Designing a minibinder against a Sporolactobacillus lipoprotein

The target is a lipoprotein from the bacterium Sporolactobacillus, possibly just one domain of it, and the binder is a 74-residue miniprotein.

Target sequence: MNKIGFLLLCLLLLTMTGCSSEQEPPDAMVKVNHSQVETGKGTYEWRYGFFYHNAVVADASSPSKIAKRMETQPVTTGDKAIISFSDQSHPKLTAHIWRNEKEGTELPIRQNQLALPRKAGSYVILLHAKWVRGNSYYAFSVKVSN

Starting binder: NVLEEAARVNIRLRKDGDIVTIDIDLEDKKGNPFSFILRYDKEKDETVLRASEGASQKRVRDMVRLVEELQKQQ

The site centers on the target's stretch from His53 to Asp59, mostly a beta strand, with Gln23, Glu24 and Tyr48 nearby. The binder lays its fourth strand along that stretch, backbone to backbone, and brings a helix alongside.

Every structure and binding change here is a computer's prediction, with nothing measured in a lab. Each trial swaps residues in the reference, the leading design at that point, and is compared with it.

Q: Binder Arg50, in the pairing strand, lies against target Val57 and forms a salt bridge with Asp59. What does Arg50Gly do?

A: It is predicted to weaken binding greatly, and the model cannot place the binder reliably. Glycine gives up both side-chain contacts and probably loosens the strand.

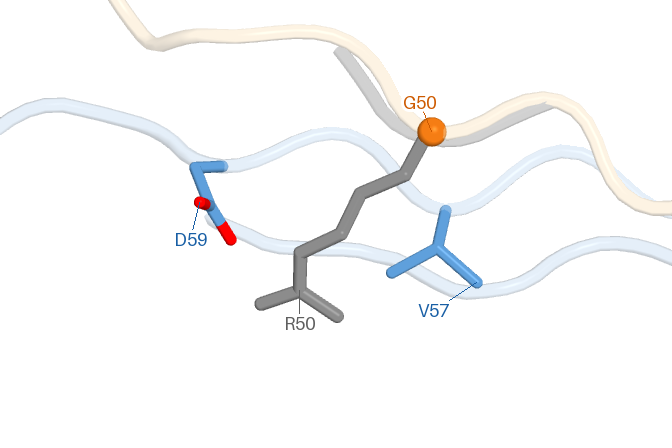
Arg50Gly near target Val57 and Asp59, with the old side chain in gray, the new in orange and target residues in blue. The close-ups each come from a single predicted structure, whose polar contacts are dashed; the text follows the consensus of the predictions, so the two can differ.

Q: Binder Arg50 bridges to target Asp59, and Arg61, on the helix, to target Glu24. How does Arg50Lys/Arg61Lys fare?

A: The calculation strongly disfavors it and finds no dependable arrangement. Both charges remain, so arginine's reach or its broader hydrogen-bonding head may matter, though the pair does not reveal at which position.

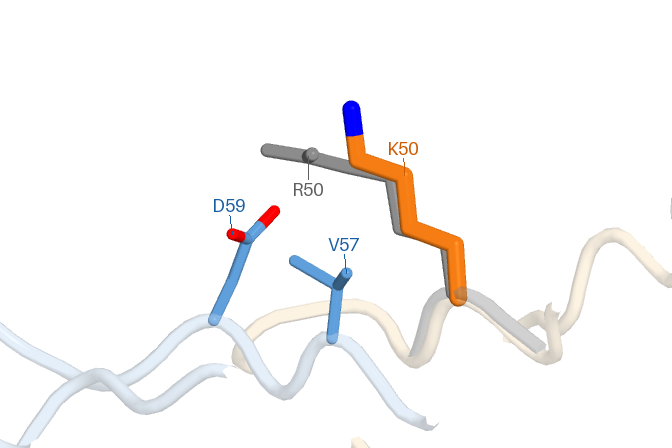
Arg50Lys with target Val57 and Asp59.

Q: Binder Leu49 touches target Val56 and pairs its backbone with Ala55 and Val57, while binder Ala51 pairs with target Val57 and Asp59. What about Leu49Phe/Ala51Met?

A: By the model, this variant is much less likely to bind, and its placement is uncertain. Larger side chains may crowd the paired strands, but either swap could be responsible.

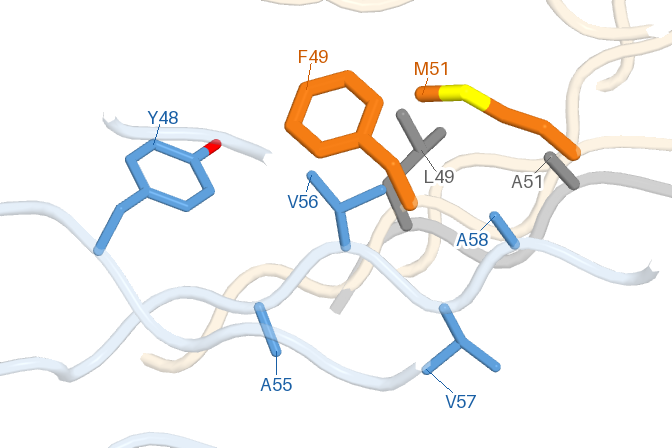
Leu49Phe/Ala51Met beside target Tyr48 and Ala55 through Ala58.

Q: Binder Val48 rests against target Ala55. What comes of Val48Glu?

A: Predicted binding drops sharply, with no trustworthy complex. Valine suits both a strand and a nonpolar neighbor, whereas glutamate probably finds nothing there to offset its charge.

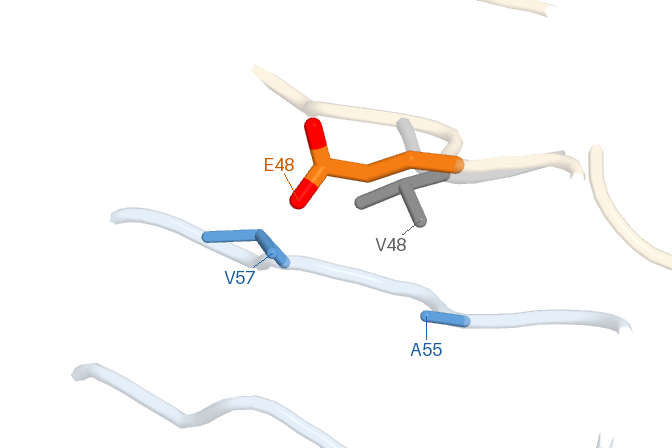
Val48Glu with target Ala55 and Val57.

Q: What does Leu49Phe do alone, replacing the binder leucine that touches target Val56?

A: It is heavily disfavored by the calculation, which again fails to settle the binder. This swap is therefore enough to do the damage, perhaps because a rigid ring fits poorly where leucine sits.

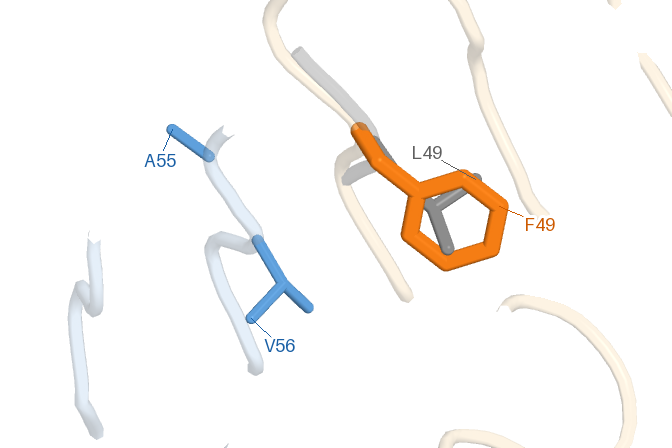
Leu49Phe with target Ala55 and Val56.

Q: Binder Glu68, on the helix, hydrogen bonds to target Gln23 and leans on Tyr48, while Leu49 touches target Val56. What happens with Leu49Phe/Glu68Tyr?

A: Binding is predicted to be much weaker, with no clear docking. Since Leu49Phe does that alone, we learn only that the tyrosine does not rescue it.

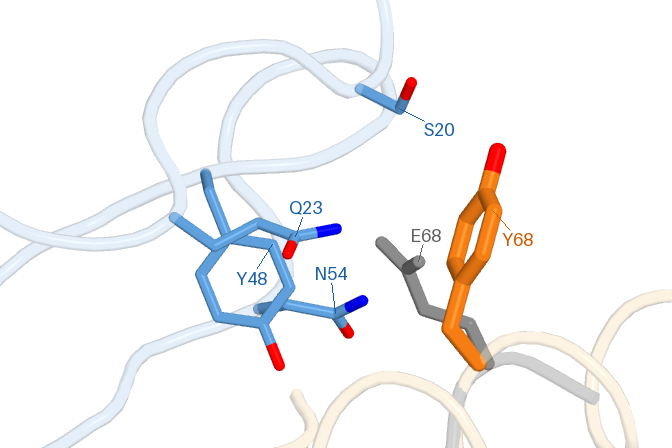
Glu68Tyr among target Ser20, Gln23, Tyr48 and Asn54.

Q: Binder Glu53, in a loop, contacts target Asp59 and Ala60, and Glu68 meets target Gln23 and Tyr48. How does Glu53Tyr/Glu68Asp compare?

A: It is predicted to weaken binding. Tyr53 keeps the same neighbors, while the shorter Asp68 loses the hydrogen bond and only grazes target Gln23, Tyr48 and Asn54. The cost cannot be assigned to either swap.

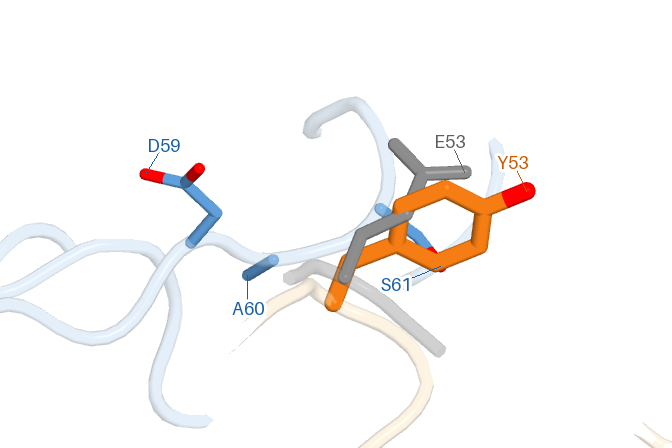
Glu53Tyr with target Asp59, Ala60 and Ser61.

Q: Binder Val64, on the helix, nestles among target Gln23, Tyr48 and Val56. What is the effect of Val64Lys?

A: The model finds binding far less likely and offers no firm placement. A long, charged side chain probably suits this partly nonpolar patch poorly.

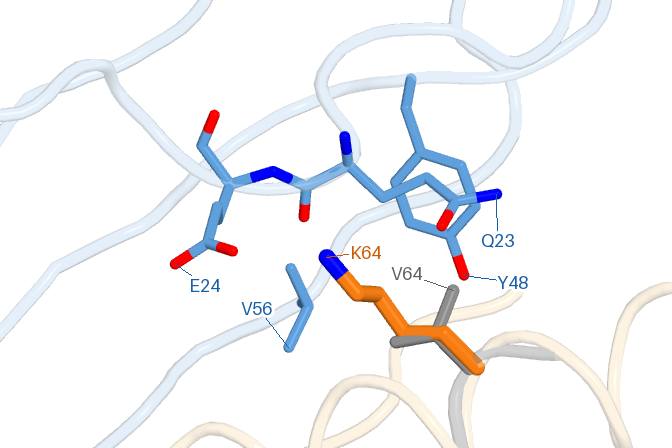
Val64Lys among target Gln23, Glu24, Tyr48 and Val56.

Q: Binder Gln71, near the helix's end, hydrogen bonds to target Asn54. What does Gln71Asn bring?

A: The calculation strongly disfavors it, leaving the binder's position unresolved. Asparagine keeps the amide but is one carbon shorter, so it may fall short of its partner.

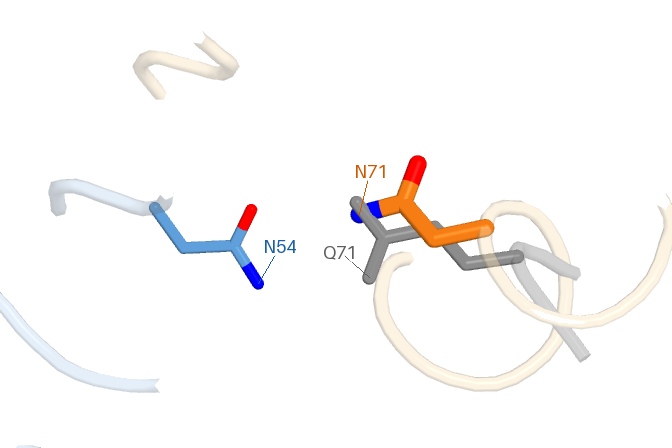
Gln71Asn with target Asn54.

Q: Binder Lys15, in the first strand, has no consistent contact with the target. What does Lys15Glu do?

A: It is predicted to strengthen binding, and the variant becomes the reference. Glu15 also stays clear of the target, so contacts do not explain the gain.

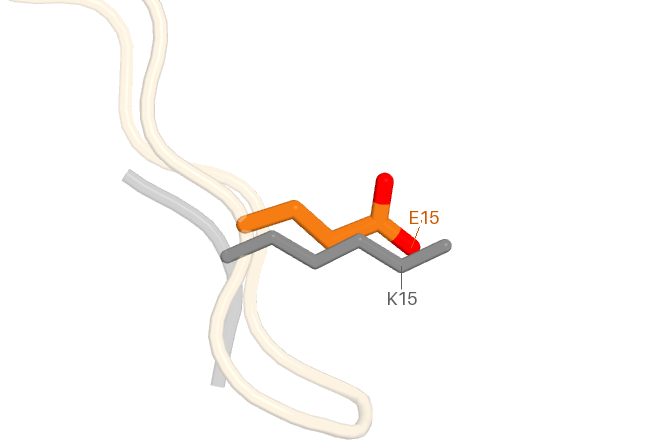
Lys15Glu, with no target residue near enough to draw.

Q: In the pairing strand, binder Glu46 only brushes target His53, as Ser52 does target Asp59. How does Glu46Leu/Ser52Phe fare?

A: The calculation favors it, and both swaps join the reference. Leu46 now sits against target His53, while Phe52 still just skims Asp59. Elsewhere, binder Asp45 gains a hydrogen bond to His53 and Val48 settles against target Ala55, though Arg50 leaves target Val57. Leucine covering the histidine ring is a plausible reason, but neither swap is tested alone.

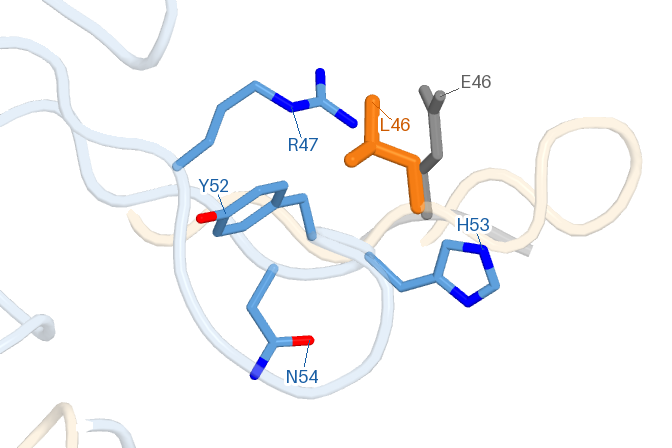
Glu46Leu with target Arg47, Tyr52, His53 and Asn54.

Q: Binder Glu53 now touches target Ala60 and Ser61, and Arg61 still bridges to target Glu24. What about Glu53Lys/Arg61Gln?

A: Predicted binding weakens greatly, and the binder shifts. Lys53 keeps only target Ala60. Gln61 touches target Gln23 and Glu24 and hydrogen bonds to Tyr44, while binder Gln57 trades its bond to the target's Lys41 backbone for one to Tyr44. The lost salt bridge is a likely contributor, though not an isolated one.

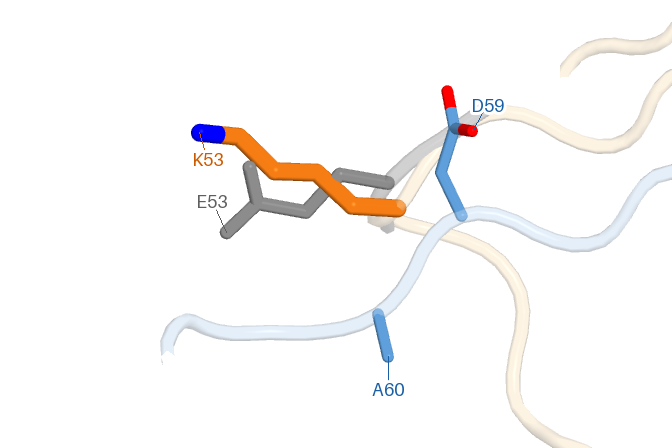
Glu53Lys with target Asp59 and Ala60.

Q: Binder Asp45 hydrogen bonds to target His53 at one end of the paired strands. What follows from Asp45Gly?

A: The variant is much less likely to bind, by the model, and has no reliable placement. Losing the side chain and adding flexibility may let this end fray.

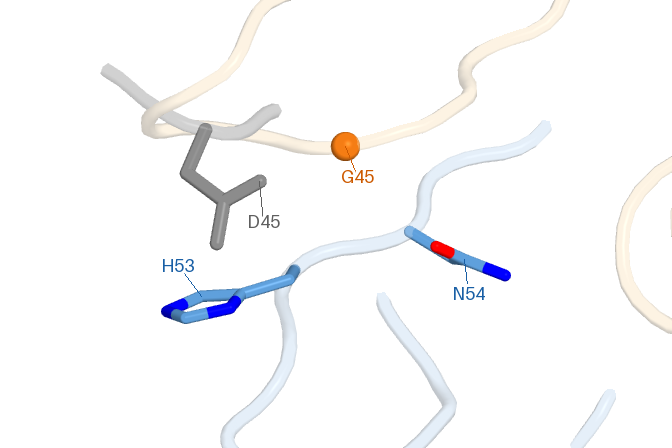
Asp45Gly with target His53 and Asn54.

Q: Binder Leu49 pairs its backbone with target Ala55 and Val57. What does Leu49Ser do?

A: It is strongly disfavored by the calculation. The backbone bonds survive, but the binder shifts, its Ala51 losing target Ala58 and its Glu68 losing target Tyr48, although Arg50 regains target Val57. Taken with the phenylalanine result, this suggests that leucine's particular size and shape help seat the binder.

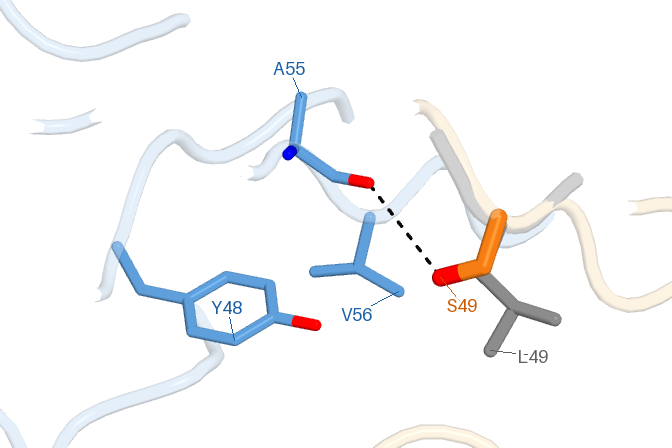
Leu49Ser with target Tyr48, Ala55 and Val56.

Q: Binder Leu46 lies against target His53, and Leu49 pairs with target Ala55 and Val57. How does Leu46His/Leu49Tyr turn out?

A: A large loss of binding is predicted, with no convincing complex. Tyrosine may repeat phenylalanine's poor fit at position 49, so the histidine cannot be judged separately.

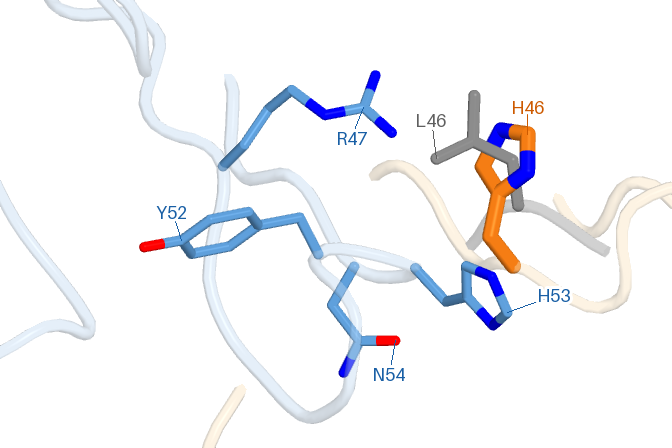
Leu46His with target Arg47, Tyr52, His53 and Asn54.

Q: Binder Glu68 hydrogen bonds to target Gln23 and leans on Tyr48. What is the result of Glu68Gly?

A: By the model, this variant is more likely to bind, and it becomes the reference. Gly68 makes no lasting target contact, so the contacts do not account for the gain. Perhaps holding a charged side chain there costs more than its hydrogen bond repays.

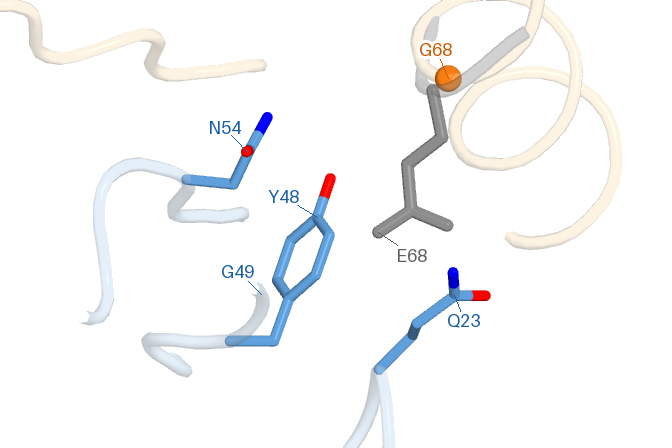
Glu68Gly near target Gln23, Tyr48, Gly49 and Asn54.

Q: Binder Arg50 and Arg61 form salt bridges with target Asp59 and Glu24, respectively. What does Arg50Leu/Arg61Asp do?

A: It is predicted to weaken binding severely, and the model cannot dock it with confidence. Leucine cannot form a salt bridge and aspartate likely repels Glu24, though their shares are unknown.

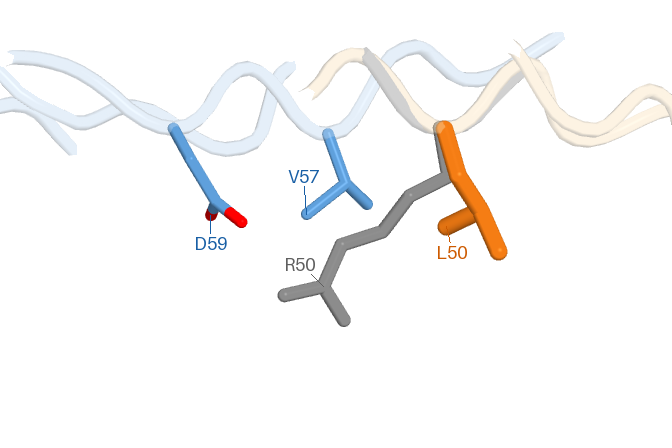
Arg50Leu with target Val57 and Asp59.

Q: Binder Ala51 pairs its backbone with target Val57 and Asp59 and touches Ala58. What happens with Ala51Met alone?

A: The calculation disfavors it by a wide margin. The backbone bonds persist, but the Ala58 contact goes. Binder Arg61 loses its close packing with target Glu24, and Val64 with target Val56. Binder Gln57 switches from target Lys41 to Tyr44, and Leu46 picks up target Asn54. Methionine's bulk probably nudges the helix out of place.

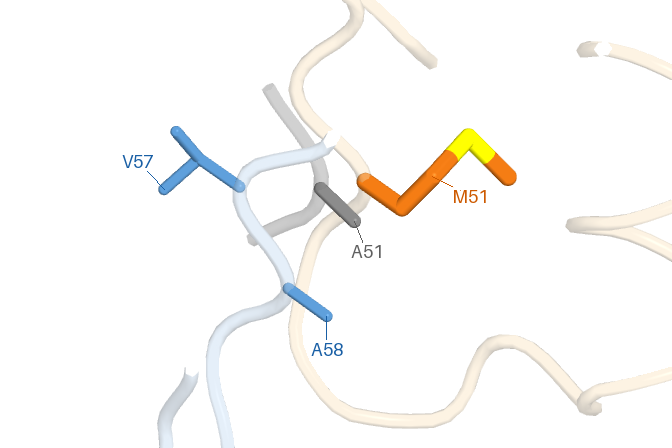
Ala51Met with target Val57 and Ala58.

The best design overall carries Lys15Glu/Glu46Leu/Ser52Phe/Glu68Gly. It is predicted to bind much more strongly than the start, with a confidently modelled interface.

Final binder: NVLEEAARVNIRLREDGDIVTIDIDLEDKKGNPFSFILRYDKEKDLTVLRAFEGASQKRVRDMVRLVGELQKQQ

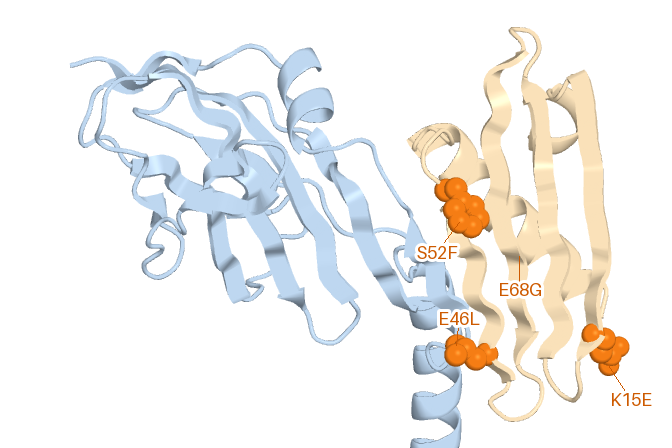
The final complex, with the target in pale blue, the binder in pale orange and side chains that differ from the start as orange spheres.

For this target, the predictions favor a binder strand whose Thr47, Leu49 and Ala51 pair backbones with target His53, Ala55, Val57 and Asp59. Its side chains matter too: Asp45 to hydrogen bond with target His53, nonpolar Val48 against target Ala55, leucine at 49, small alanine at 51, and Arg50 bridging to target Asp59. Leu46 against target His53 is favored in company with Phe52.

On the binder's helix, they favor compact, nonpolar Val64 by target Tyr48 and Val56, and Gln71 long enough to reach target Asn54. Arg61 opposite target Glu24 looks worth keeping, though it is only ever changed alongside another residue. Glycine is preferred to glutamate at 68, and glutamate to lysine at 15, for reasons the contacts leave open.

The calculations argue against glycine at binder positions 45 and 50, charge at 48 and 64, a ring or serine at 49, bulk at 51, and a shorter amide at 71.